Q: The target is a DUF924 domain-containing protein from Pseudomonadota.

Target sequence: MPTPEDVLQFWFDPAAGVHWFDRDDAFDAQVRERFGAVLAAATRGELDGWSATPDGWLALLIVLDQFSRNIYRDDARAWAHDAKAQALAVEGIARADDQRIAPLRRLFAYLPLEHAEDLSLQRHCVQLFERLVGQLPAGQRAQFENFLDYARRHHDVIERFGRFPHRNAVLGRSSTEAEQAYLARPGSGF

Starting minibinder: MFDDDDFFDEEEREMLRRMFKRVMRMLEERMEELAENPDEESREEYEELLQIFIDLISIMMMMFHP

In silico complex, binder last:
Amino acid sequence: MPTPEDVLQFWFDPAAGVHWFDRDDAFDAQVRERFGAVLAAATRGELDGWSATPDGWLALLIVLDQFSRNIYRDDARAWAHDAKAQALAVEGIARADDQRIAPLRRLFAYLPLEHAEDLSLQRHCVQLFERLVGQLPAGQRAQFENFLDYARRHHDVIERFGRFPHRNAVLGRSSTEAEQAYLARPGSGF
Amino acid sequence: MFDDDDFFDEEEREMLRRMFKRVMRMLEERMEELAENPDEESREEYEELLQIFIDLISIMMMMFHP
């Protein structure tokens, strides 16, 4: 069984970073082959002990929030464990575990909140990215301002619709007329 | 900046995505090479390339999702 260190070494290798925000079937197959059993165990609660350290906590969030999305493309199972990832993220942030990992890695500690169909969590996510940007030297802020801008885009969608309309088709949810107009715009899936 | 930045067609967006991925792959390969033979100069170059790599990641995120 892969360890927290195995997850983090894999995910934060630049070779994996090329694929963080892009769909690539070969990369997804690699994640499924290496970490499919880890995801299954995480969803059953068998890996909850990983959250005892900041690195284990981050690894568990990546498994639940990111690997699920790599493994389950166009499938509601991509989002099935978001509530667990959100709760774990909130708990670790309350412990200040995010402050014990490097700034770039905090992106993945906060993404579970950014993915939440919950306005309170969306506001919290924006505040976390605002704090992160404010803590950084001027030379690094522009990179993280892009992450903050993206968090604000997610917040605005949840503020407007209460949910992510781009998930409706896969979840079997009927889109409202306003959501249909939104979905007709380029870039509505983020 | 442009008349209709929101109206990049799907072909133009896909071409830009492929370009960014190619550049990111080139950076990744150079960073791997530098990591194999670390000295002070190689570490400095690695850090510079890493900042560019993170820049590209943030642009990819904003332009193409998750």

A: Every structure and outcome here is computed, and none is confirmed by experiment.

Q: In which direction do the binder edits R17->H, M24->R and F53->M together push binding?

A: Steeply downward, by prediction, and the binder has no reliable placement. In the starting design, R17 and M24 on the first helix form a salt bridge to target D22 and touch target V18, respectively. F53, on the second helix, covers target P14, G17 and V18. Losing the charge pair or disturbing the nonpolar contacts could each be responsible.

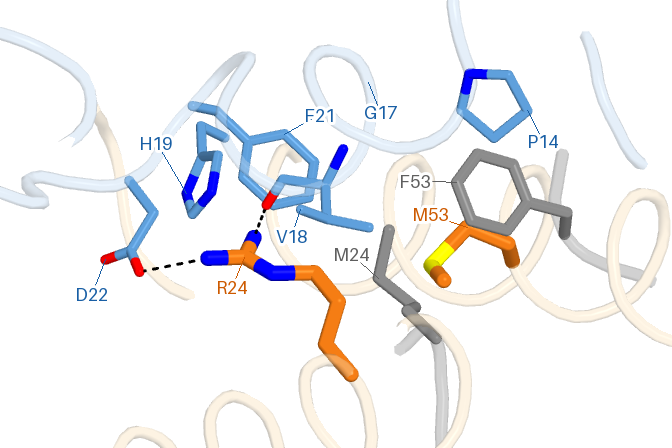
M24->R and F53->M near target P14, G17, V18 and D22, with old side chains gray, new ones orange and target residues blue. These views use one predicted model apiece and draw its polar contacts as dashes; the text counts only contacts that most of the models share.

Q: How do K21->I and F64->L change affinity?

A: They are predicted to lower it sharply, again leaving the binding position uncertain. Binder K21, on the first helix, forms salt bridges with target D22 and D24, which isoleucine cannot do. F64, in the tail, has no consistent contact, so the lost charge is the likelier cause, though neither edit appears alone.

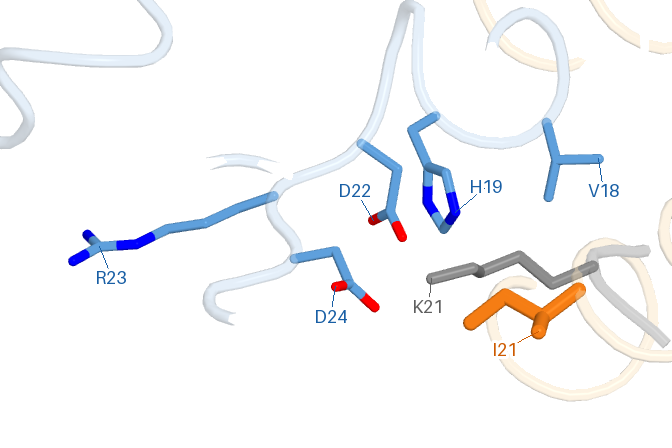
K21->I near target D22 and D24, with the candidate overlaid on the earlier design's pose.

Q: Is H65->R bad news for binding?

A: Yes, the prediction is worse. H65 in the binder's tail rests against target F190. A long, charged arginine may suit that aromatic neighbor less than a ring does, but the candidate's placement is too uncertain to tell.

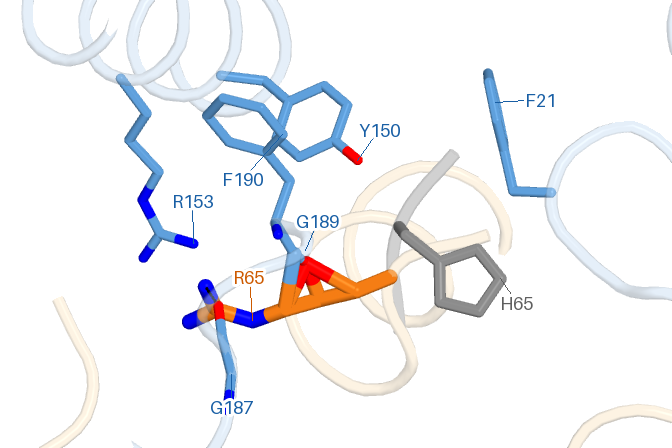
H65->R near target Y150, R153 and F190.

Q: Up, down or flat: binding after E28->A?

A: Far up, as modelled. On the binder's first helix, E28 lies against target P14 and A15, with its negative charge close to that of target D13. Alanine keeps the P14 contact and presumably removes the repulsion. This candidate becomes the incumbent.

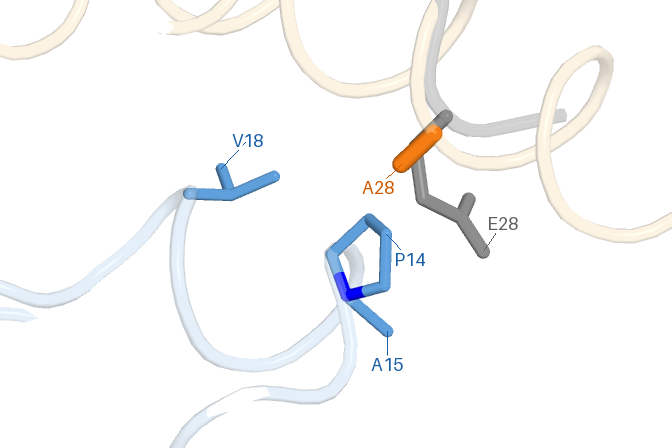
E28->A beside target P14, A15 and V18.

Q: Which way does M61->F push binding?

A: Downward from the incumbent, by prediction. M61, on the binder's second helix, sits among the target aromatics F21, F147 and Y150. Phenylalanine keeps these and reaches target L107 and L111. Binder S58 also gains contact with target Q143, while binder M60 loses target D22. The rigid ring may be too bulky and shift the helix, so touching more residues need not help.

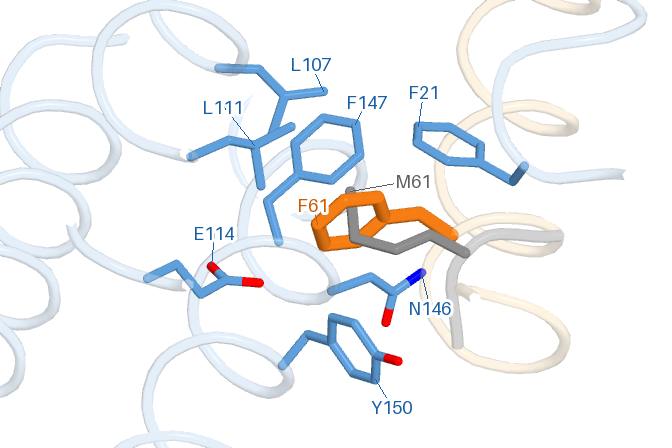
M61->F among target F21, L107, L111, F147 and Y150.

Q: How does I54->Q change affinity?

A: It is expected to fall a long way. I54, on the binder's second helix, nestles against target L104 and Q143, whereas glutamine only grazes Q143. Binder Q51 also loses its hydrogen bonds to Q143, and binder R25 leaves target V18. A branched, nonpolar side chain here seems to steady the wider interface.

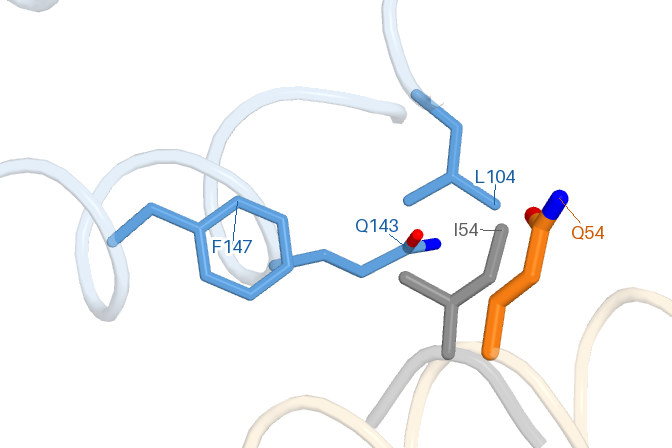
I54->Q near target L104, Q143 and F147.

Q: Are R25->S and E32->N bad news?

A: No, they are good news in the prediction. Both sit on the binder's first helix. Serine gives up most of arginine's contact with target V18, and binder K21 loses its bridge to target D24. However, N32 forms a hydrogen bond to target D13, where E32 has no lasting contact. Trading an acid for a hydrogen-bond donor near D13 plausibly helps, though the credit belongs to the pair. Both edits join the incumbent.

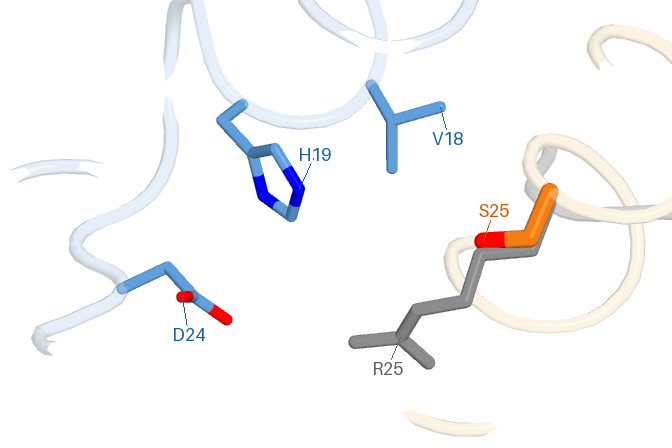
R25->S near target V18, H19 and D24.

Q: Up, down or flat after I59->V, M61->L and M62->L?

A: About flat, as computed, so the incumbent stays. All three are on the binder's second helix, where neither residue at 59 engages the target. L61 keeps methionine's contacts with target F21, F147 and Y150. L62 keeps target N146 but lets go of D149, Y150 and R153, suggesting that those outer contacts add little.

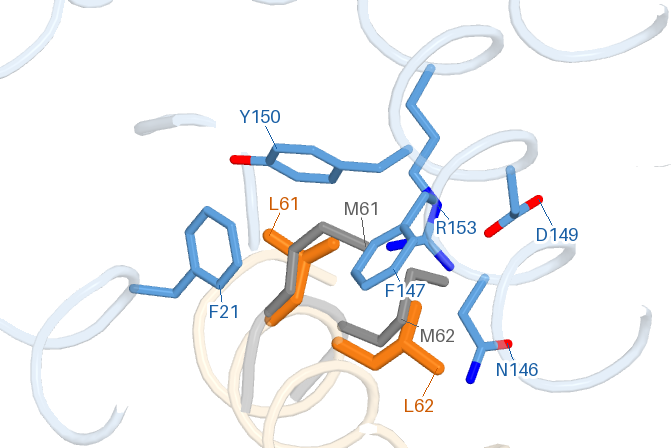
M61->L and M62->L near target F21, N146, F147 and Y150.

Q: In which direction do R17->Q and K21->E push binding?

A: Downward, the prediction says. In the incumbent, both binder residues form salt bridges to target D22, and K21 also makes a hydrogen bond to target H19. Q17 only brushes D22. E21 still touches target V18, but loses the hydrogen bond and brings a like charge near D22. This acidic loop appears to prefer positive partners.

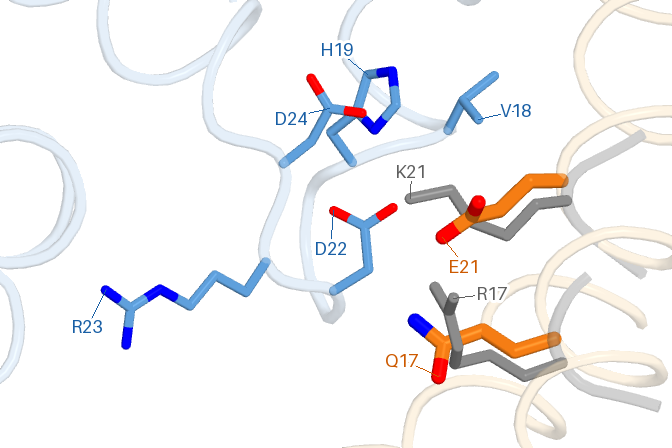
R17->Q and K21->E near target V18, H19 and D22.

Q: What do R17->A and P66->I do to affinity?

A: They lower the predicted affinity. Alanine loses the bridge from binder R17 to target D22. At the binder's tip, P66 skims target Y150 and F190, and isoleucine adds only faint contacts with R153 and S188. Binder K21 regains target D24 but loses H19, and binder M62 loses target R153. The missing arginine is a plausible cause, though it is not isolated.

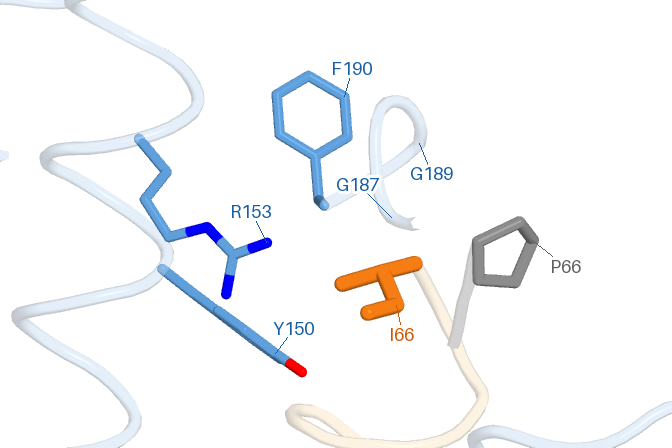
P66->I near target Y150, R153 and F190.

Q: Are D5->V, I57->A and M61->Q bad news?

A: No, predicted binding improves. Position 5, in the binder's opening loop, has no stable contact either way. On the second helix, I57 touches target W20, F21 and F147, while alanine keeps only F21. Q61 meets the same target aromatics as methionine: F21, F147 and Y150. The contacts don't explain the gain, and no single edit can claim it. All three enter the incumbent.

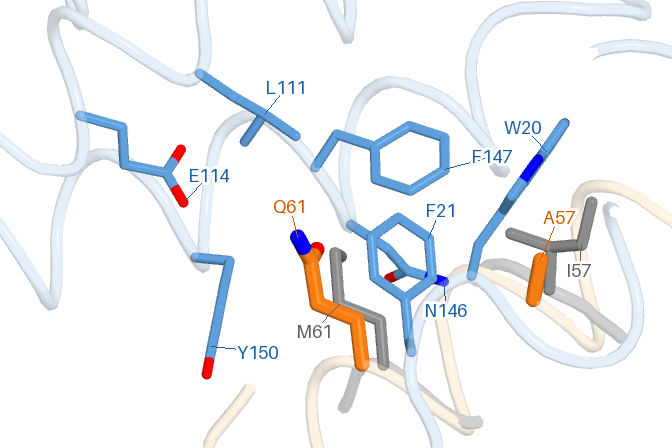
I57->A and M61->Q near target W20, F21, F147 and Y150.

Q: Up, down or flat after D6->S and A28->Y?

A: Far down, as modelled. Serine drops the faint contact between the binder's opening loop and target P186. Tyrosine at 28 touches target A15 as well as P14, but binder M31 loses P14, and the hydrogen bonds from binder K21 and N32 to target H19 and D13 disappear. The large ring probably props the first helix away, consistent with alanine's advantage over glutamate here.

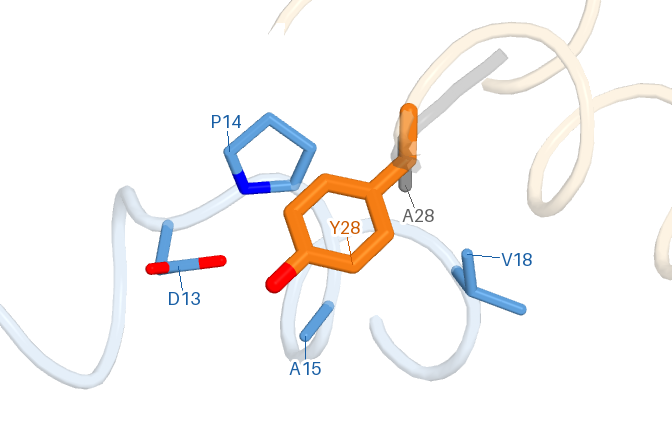
A28->Y beside target D13, P14 and A15.

Q: Which way does M62->L alone push binding?

A: Essentially nowhere, by prediction, and the incumbent stands. Binder M62 now touches only target N146. Leucine adds target D149, Y150 and R153, while binder Q61 loses target F147. In the earlier candidate with L62, those same outer contacts vanish with little effect, so they seem dispensable.

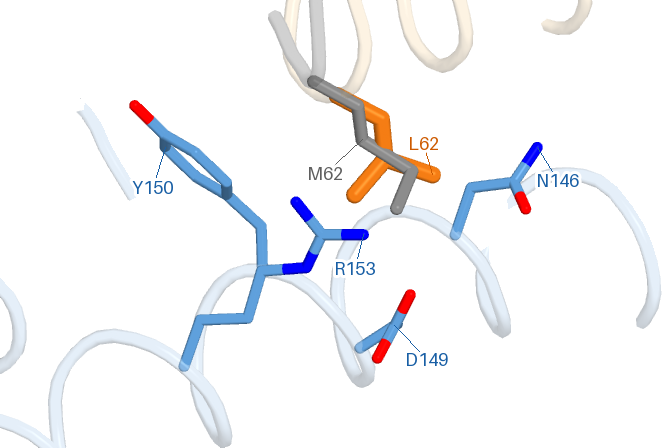
M62->L near target N146, D149, Y150 and R153.

Q: How do F53->E and S58->E change affinity?

A: The predicted drop is large, with no dependable binding position. Binder F53 covers the nonpolar patch at target P14, G17 and V18. Binder S58, also on the second helix, lies against target F147 and makes a hydrogen bond to N146. Either glutamate could force a charge into a close-fitting site that offers no positive partner.

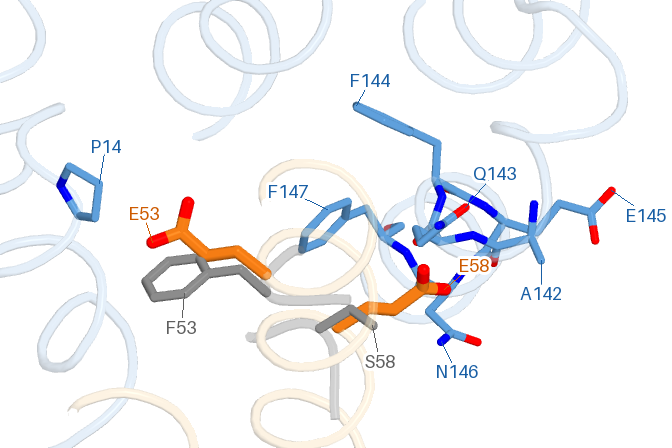
F53->E and S58->E near target P14, N146 and F147, with the candidate overlaid on the earlier design's pose.

Q: Are S25->E, R43->K and Q51->N bad news?

A: Neither good nor bad, as predicted, so the incumbent stays. Glutamate at binder position 25 touches target V18 more fully than serine does. On the second helix, neither residue at 43 engages the target, and N51 keeps the hydrogen bond that Q51 makes to target Q143. That bond involves backbone, which may explain the tolerance.

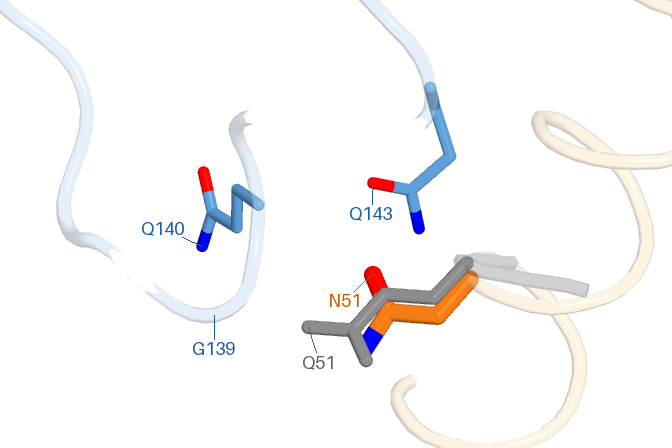
Q51->N near target G139, Q140 and Q143.

Q: Which design is best overall?

A: The one carrying D5->V, R25->S, E28->A, E32->N, I57->A and M61->Q. It is predicted to bind far better than the start, with a confidently modelled interface.

Final sequence: MFDDVDFFDEEEREMLRRMFKRVMSMLAERMNELAENPDEESREEYEELLQIFIDLASIMQMMFHP

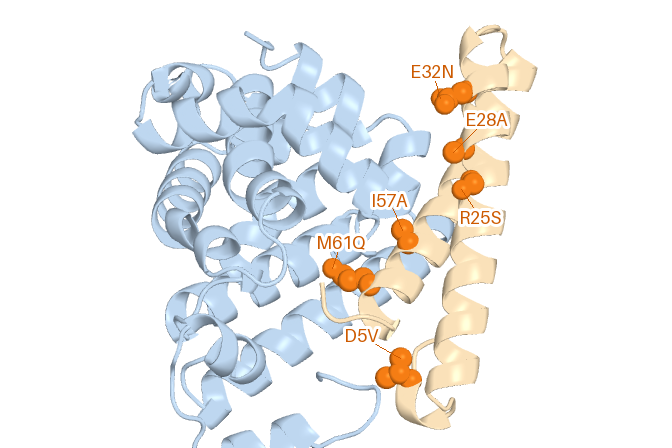
The whole final complex, with the target pale blue, the binder pale orange and side chains that differ from the start as orange spheres.

Q: What does this target want from a binder?

A: On the binder's first helix, the predictions favor positive side chains at 17 and 21, facing target D22, and a small, neutral one at 28, against target P14. Asparagine at 32, bonding to target D13, is part of a favorable pair of edits.

On the second helix, they favor the branched, nonpolar I54 against target L104 and Q143. They also support keeping the aromatic F53 over target P14 and V18, and the small, polar S58 beside target N146, although those two change only alongside other edits. Position 61 accepts methionine, leucine or glutamine among the target's aromatics, with glutamine accompanying A57 in the best design. Position 62 takes methionine or leucine, and the tail does better with histidine than arginine at 65.

The predictions disfavor acids near target D13 and D22, large rings at binder positions 28 and 61, and polar or charged replacements for the binder's nonpolar contacts at 53 and 54.